# Designing a nanobody against ribosomal protein uS19

The target is small ribosomal subunit protein uS19 from Ehrlichia canis.

Target sequence: MSRSIKKPPFCAPHVLRLVNKAVAQNKLNSIINIHSRSSVILNKFIGLTFGVYNGKTYVPVKVNDNMVGRKFGEFSPTRRYTGHVGDKKVSRK

Starting nanobody, numbered sequentially: QVQLQESGGGLVQPGGSLRLSCTASESIDSLFQIGWYRQISGKERELVARILTVLDEIDYSDSVKGRFTITRDNTKNTVYLQMNSLKRGDTAVYYCNAYLMRRGRGQDIWGQGTQVTVSS

Backbone model:
Amino acid sequence: MSRSIKKPPFCAPHVLRLVNKAVAQNKLNSIINIHSRSSVILNKFIGLTFGVYNGKTYVPVKVNDNMVGRKFGEFSPTRRYTGHVGDKKVSRK
Amino acid sequence: QVQLQESGGGLVQPGGSLRLSCTASESIDSLFQIGWYRQISGKERELVARILTVLDEIDYSDSVKGRFTITRDNTKNTVYLQMNSLKRGDTAVYYCNAYLMRRGRGQDIWGQGTQVTVSS
Repeated sequence: MSRSIKKPPFCAPHVLRLVNKAVAQNKLNSIINIHSRSSVILNKFIGLTFGVYNGKTYVPVKVNDNMVGRKFGEFSPTRRYTGHVGDKKVSRK
Repeated sequence: QVQLQESGGGLVQPGGSLRLSCTASESIDSLFQIGWYRQISGKERELVARILTVLDEIDYSDSVKGRFTITRDNTKNTVYLQMNSLKRGDTAVYYCNAYLMRRGRGQDIWGQGTQVTVSS
């Protein structure tokens, strides 16, 4: 296997730019809305609050140490589906 | 609490150089911004140069671009402002500033200020 299986943690460049922009505007206390569910939570982000989009809303995620290294999407669940797929119209109304 | 300790101010002739130092009590990488502001007598405090540490972007005010250089030494938790080709208009109190998260809140931390006087 080539070195491609040892990729560094991915954080989308636009997430980094949004954080930098919030810093430049003195707005680190504000929620930073992002769409990148697959970006890894960096140690630098501890204490920040991100609004992580889940397909419908931005779920507020306040980063702590235990989240570092995990992905933002883990903390902004998409709507849960049951075994009945009960959110679709099944048979009778 | 993060503390900032400045040094390097003084009196210098026009065209001269000074180097300011600012040492933080913790790693520069734990800060979101560190840099220098100045207050020219009778004016509001203005940005001189700063490092935005997430992407290591450096902002300079237009008035110092090309003459001042901000650098960092992570092993010493220190940022430097090399000020070359100093002009009388650069006379000011220079303040080190950091911006960081503390207890879930963004906070500015300021140094005590160091006087730079450019006079013939």

All structures and binding effects here are predictions from computer-modelled interfaces, not measurements.

## Trial 1: I28→V

Q: What happens when I28→V shortens a side chain in the binder's CDR1?

A: Computed binding is essentially unchanged. Isoleucine only grazes target K44 and valine makes no consistent contact, so there is apparently little to lose. The starting design remains the parent sequence.

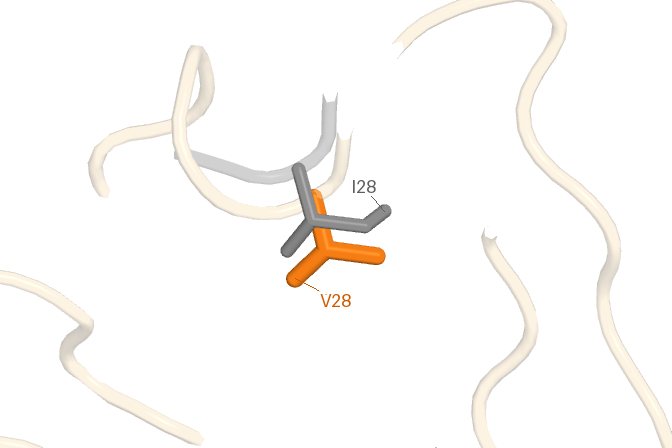
I28→V, with no target residue near enough to draw; close-ups show old side chains gray, new ones orange and target residues blue. The close-ups each come from a single predicted structure, whose polar contacts are dashed; the text follows the consensus of the predictions, so the two can differ.

## Trial 2: L31→G

Q: Does removing a CDR1 side chain with L31→G matter?

A: The predicted effect is neutral, and the mutation is not kept. The hydrogen bond to target K44 comes from the binder's backbone, which glycine supplies just as leucine does.

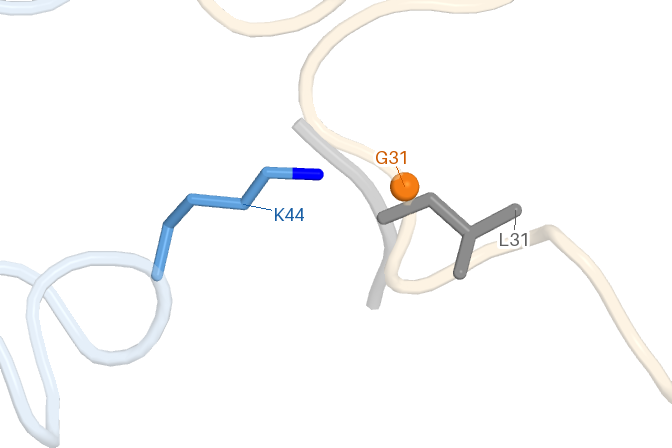
L31→G beside target K44.

## Trial 3: I28→L/R50→Q

Q: How does I28→L/R50→Q, spanning CDR1 and CDR2, fare?

A: It is predicted to bind far worse and is dropped. In the parent sequence, I28 brushes target K44 and R50 rests against target A24. The variant has no reliable docking position, and neither mutation can be singled out.

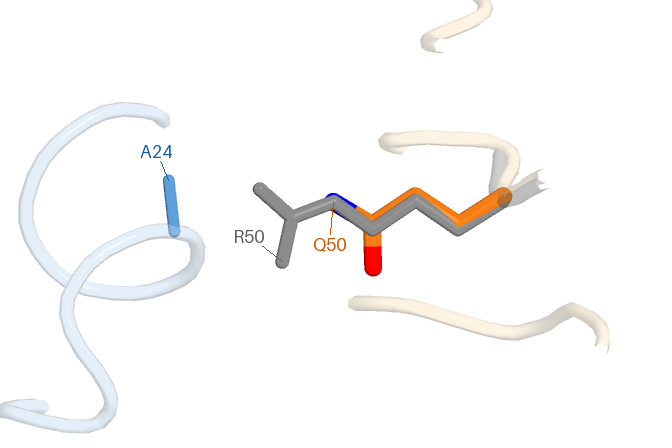
R50→Q near target A24, overlaid on the parent's pose.

## Trial 4: L52→I

Q: What does moving a methyl branch with L52→I do in CDR2?

A: The modelled interface deteriorates sharply, so leucine stays. It lies against N20 on a target helix, whereas the variant cannot be placed with confidence. Branching nearer the backbone may spoil that fit.

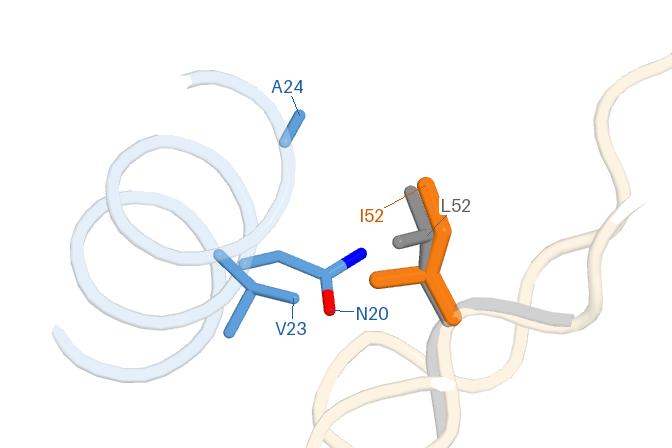
L52→I overlaid on the parent's pose, with target N20, V23 and A24.

## Trial 5: T53→N

Q: What comes of T53→N, one polar CDR2 residue for another?

A: Computed binding goes down steeply, and the mutation is discarded. Threonine hydrogen-bonds to target K44. Asparagine could in principle do likewise, but no dependable pose emerges, and the contacts leave the cause open.

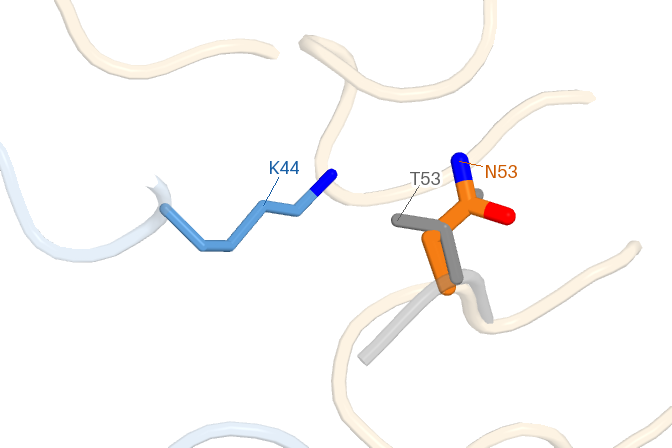
T53→N near target K44, superimposed on the parent's pose.

## Trial 6: D29→W/R50→V

Q: How does D29→W/R50→V, replacing charged residues in CDR1 and CDR2, perform?

A: The predicted effect is strongly negative, and the parent sequence stands. D29 bonds to target K44 through its backbone, while R50 meets target A24. With both replaced by hydrophobic residues, the binding geometry is too uncertain to apportion blame.

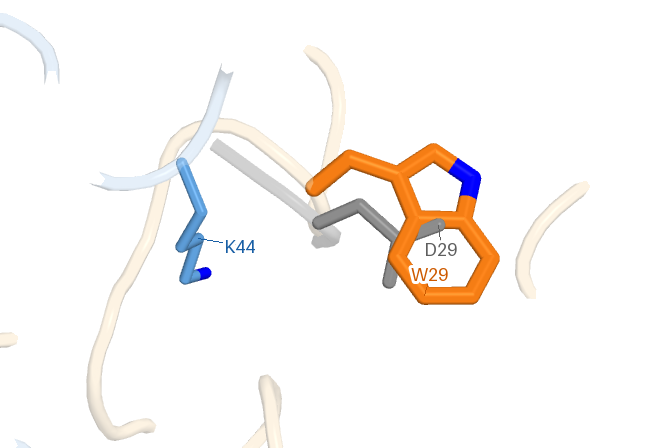
D29→W near target K44, overlaid on the parent's pose.

## Trial 7: T53→N/V54→I

Q: What results from the neighbouring CDR2 mutations T53→N/V54→I?

A: The pair is expected to reduce affinity greatly and is set aside. T53 bonds to target K44, and V54 touches target L16 and K44; the variant finds no convincing pose. T53→N does this alone, so we learn little about isoleucine at 54.

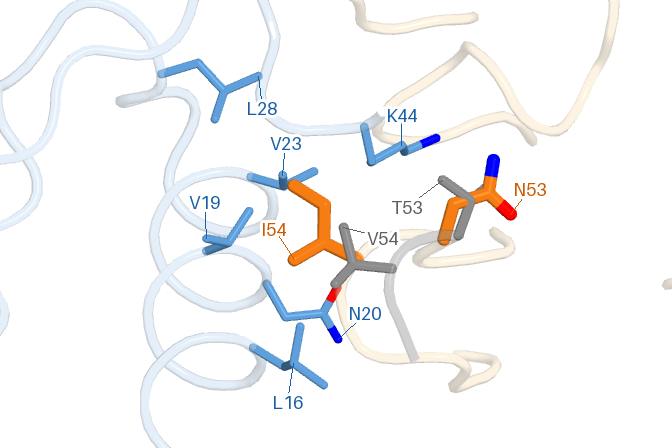
T53→N/V54→I on the parent's pose, with target L16, V19, N20, V23, L28 and K44.

## Trial 8: Y99→M

Q: What does Y99→M do in the binder's CDR3?

A: The modelled interface improves greatly. Methionine keeps tyrosine's contacts with target V23, N26 and L28 but gives up its hydrogen bonds to N26. A flexible chain may fit this junction of helix and loop better than a rigid ring. This variant becomes the parent sequence.

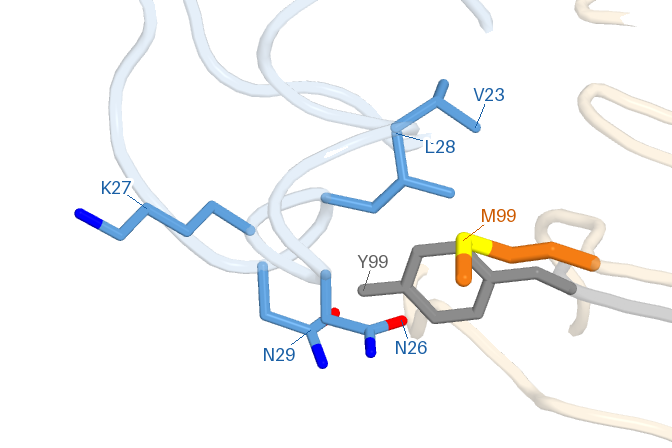
Y99→M among target V23, N26, K27, L28 and N29.

## Trial 9: V54→L

Q: What follows when V54→L lengthens a CDR2 side chain?

A: Computed binding goes up. Leucine retains the contacts with target L16 and K44 and also reaches V19, probably covering more of the helix's hydrophobic face. Binder Q33 also settles against target V23. The mutation joins the parent sequence.

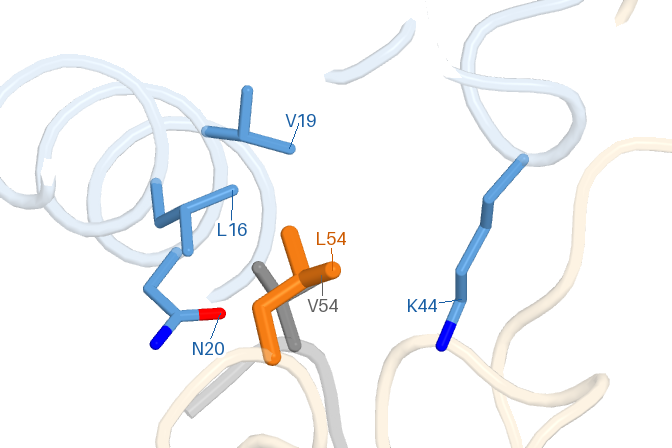
V54→L with target L16, V19, N20 and K44.

## Trial 10: R50→V

Q: What does R50→V do by itself in CDR2?

A: The variant is predicted to bind worse, so arginine stays. Its long side chain reaches target A24, while valine, presumably too short, has no lasting contact with the target.

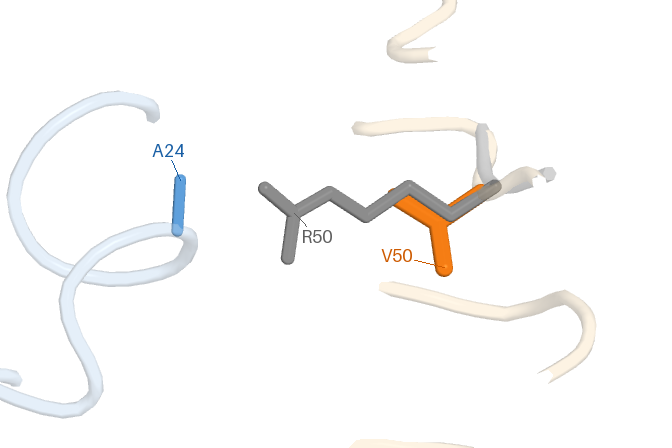
R50→V beside target A24.

## Trial 11: T53→Y/G106→L

Q: How does adding bulk to CDR2 and CDR3 with T53→Y/G106→L turn out?

A: The predicted effect is heavily negative, and neither mutation is retained. Tyrosine only skims target N20 and K44, losing threonine's hydrogen bond. L106 touches target L28 but forfeits glycine's backbone bond to target N29.

Binder L54 gains a backbone bond to target N20, while M99 leaves target N26 and M101 leaves target L28. Crowding in CDR3 is plausible, though neither mutation is tested alone.

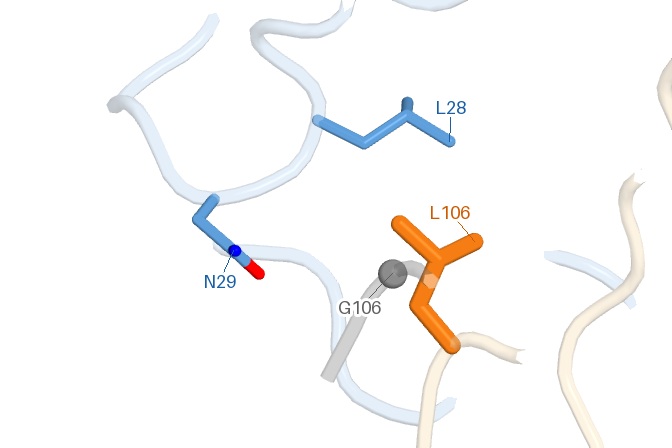
G106→L beside target L28 and N29.

## Trial 12: L55→N

Q: What happens when L55→N makes this CDR2 position polar?

A: Computed binding goes down, and leucine is retained. Asparagine trades contact with target L16 and R17 for a hydrogen bond to target N20, while binder E57 loses its own bond to N20. The lost nonpolar contact probably matters, even though binder L54 now reaches target F45.

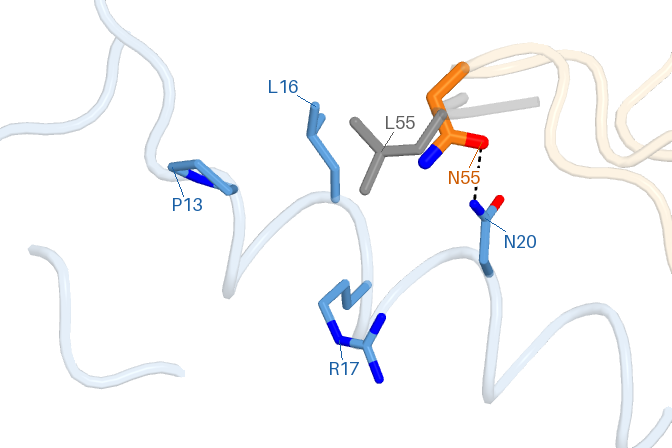
L55→N with target P13, L16, R17 and N20.

## Trial 13: E57→N/M101→H

Q: What is the effect of E57→N/M101→H, in CDR2 and CDR3?

A: This variant is predicted to bind much worse and is dropped. N57 preserves the bond to target N20. H101 keeps methionine's contacts with target L28, G47 and L48 and adds a hydrogen bond to N29. Binder L54 gains contact with target N20, while binder F32 loses target L48. These small shifts do not explain so large a decline.

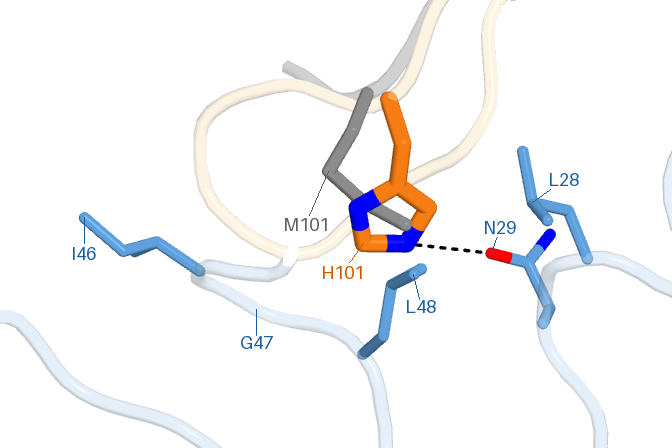
M101→H with target L28, N29, I46, G47 and L48.

## Trial 14: T53→I/M99→K

Q: Where does T53→I/M99→K, again in CDR2 and CDR3, lead?

A: The pair is expected to enhance affinity and enters the parent sequence. Isoleucine only brushes target N20 and K44, so threonine's hydrogen bond appears dispensable here. Lysine keeps contact with target V23 and hydrogen-bonds to N26, though it no longer lies against L28.

Binder L54 gains a backbone bond to target N20 and leaves K44, and binder Q33 eases off target V23. Either mutation, or both, could account for the gain.

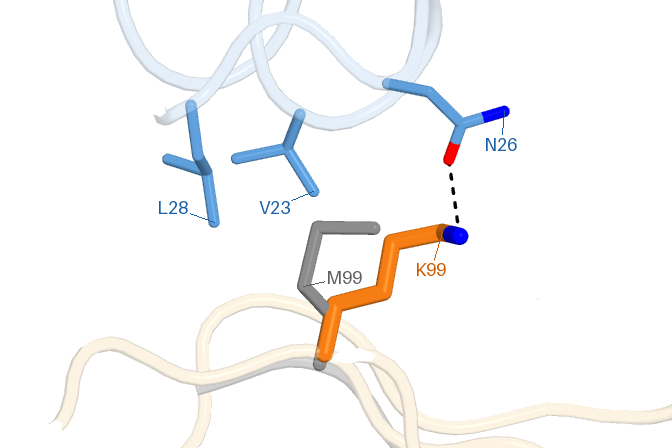
M99→K with target V23, N26 and L28.

## Trial 15: F32→L

Q: How does exchanging a CDR1 ring for a branched chain with F32→L play out?

A: The modelled interface deteriorates, so phenylalanine stays. Both residues touch target V23, L28 and K44, but leucine misses V19 and L48, suggesting that it underfills this hydrophobic patch. Binder Q33 and L54 regain target V23 and K44 respectively, and R50 bonds to the backbone of target A24, without making up the difference.

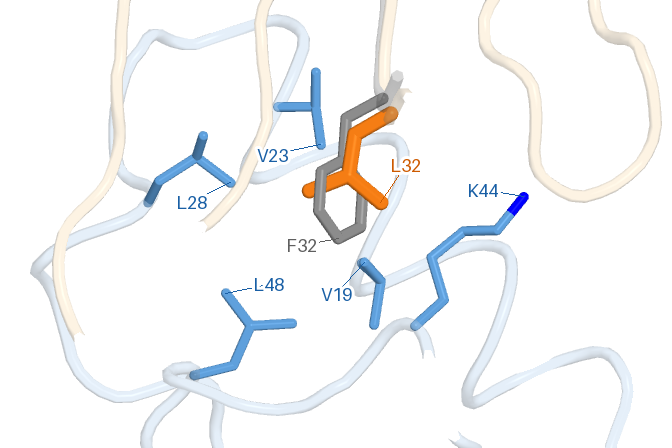
F32→L among target V19, V23, L28, K44 and L48.

## Trial 16: Q33→Y

Q: What does introducing a ring into CDR1 with Q33→Y do?

A: Computed binding goes down sharply, and the mutation is discarded. Glutamine lightly touches target V23 and A24, whereas tyrosine presses against V23. Binder L54 regains target K44, but F32, L52 and M101 lose target L48, V23 and G47 respectively. The ring may be displacing its neighbours.

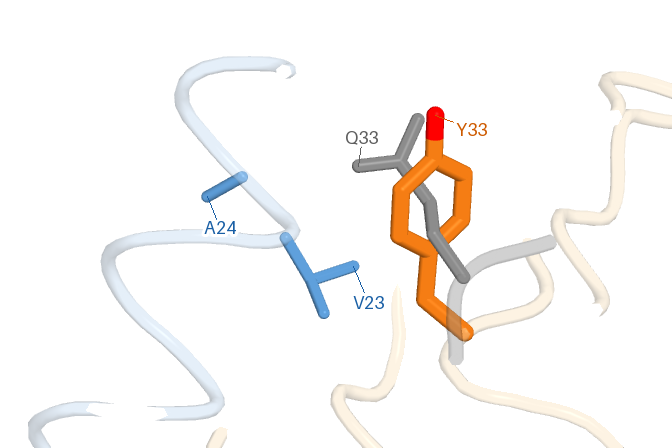
Q33→Y beside target V23 and A24.

## What this target wants from a binder

The best design carries T53→I/V54→L/Y99→K. It has a confidently modelled interface and is predicted to bind far better than the starting nanobody.

Final sequence: QVQLQESGGGLVQPGGSLRLSCTASESIDSLFQIGWYRQISGKERELVARILILLDEIDYSDSVKGRFTITRDNTKNTVYLQMNSLKRGDTAVYYCNAKLMRRGRGQDIWGQGTQVTVSS

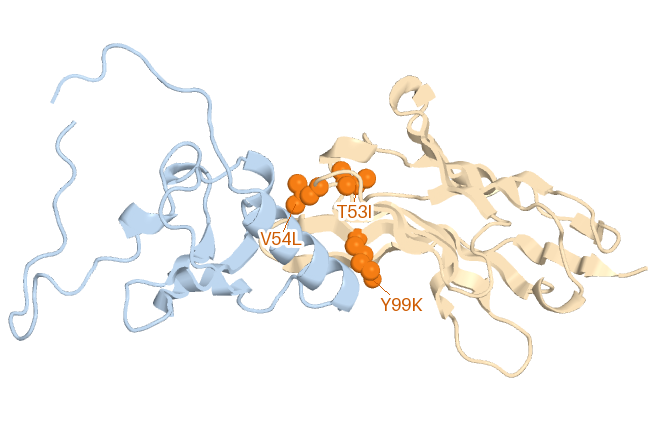
The final complex, target pale blue and binder pale orange, with side chains changed from the start as orange spheres.

The predictions favor hydrophobic coverage with well-matched shapes. Binder F32 spans target V19, V23, L28, K44 and L48, with M101 covering L28, G47 and L48. Leucines at binder positions 52, 54 and 55 line the target helix from L16 to V23, and the long R50 reaches A24. At binder position 99, flexible methionine is preferred to tyrosine, and lysine does well alongside I53.

Hydrogen bonds complete the interface: the binder's D29 and L31 backbones hold target K44, E57 and the L54 backbone hold N20, K99 holds N26, and the G106 backbone holds N29.

The predictions tolerate trimming binder position 28 or 31. They disfavor shrinking F32 or R50, tyrosine at 33, isoleucine at 52, and asparagine at 53 or 55. A new hydrogen bond is no guarantee of better computed binding, especially when it costs hydrophobic contact.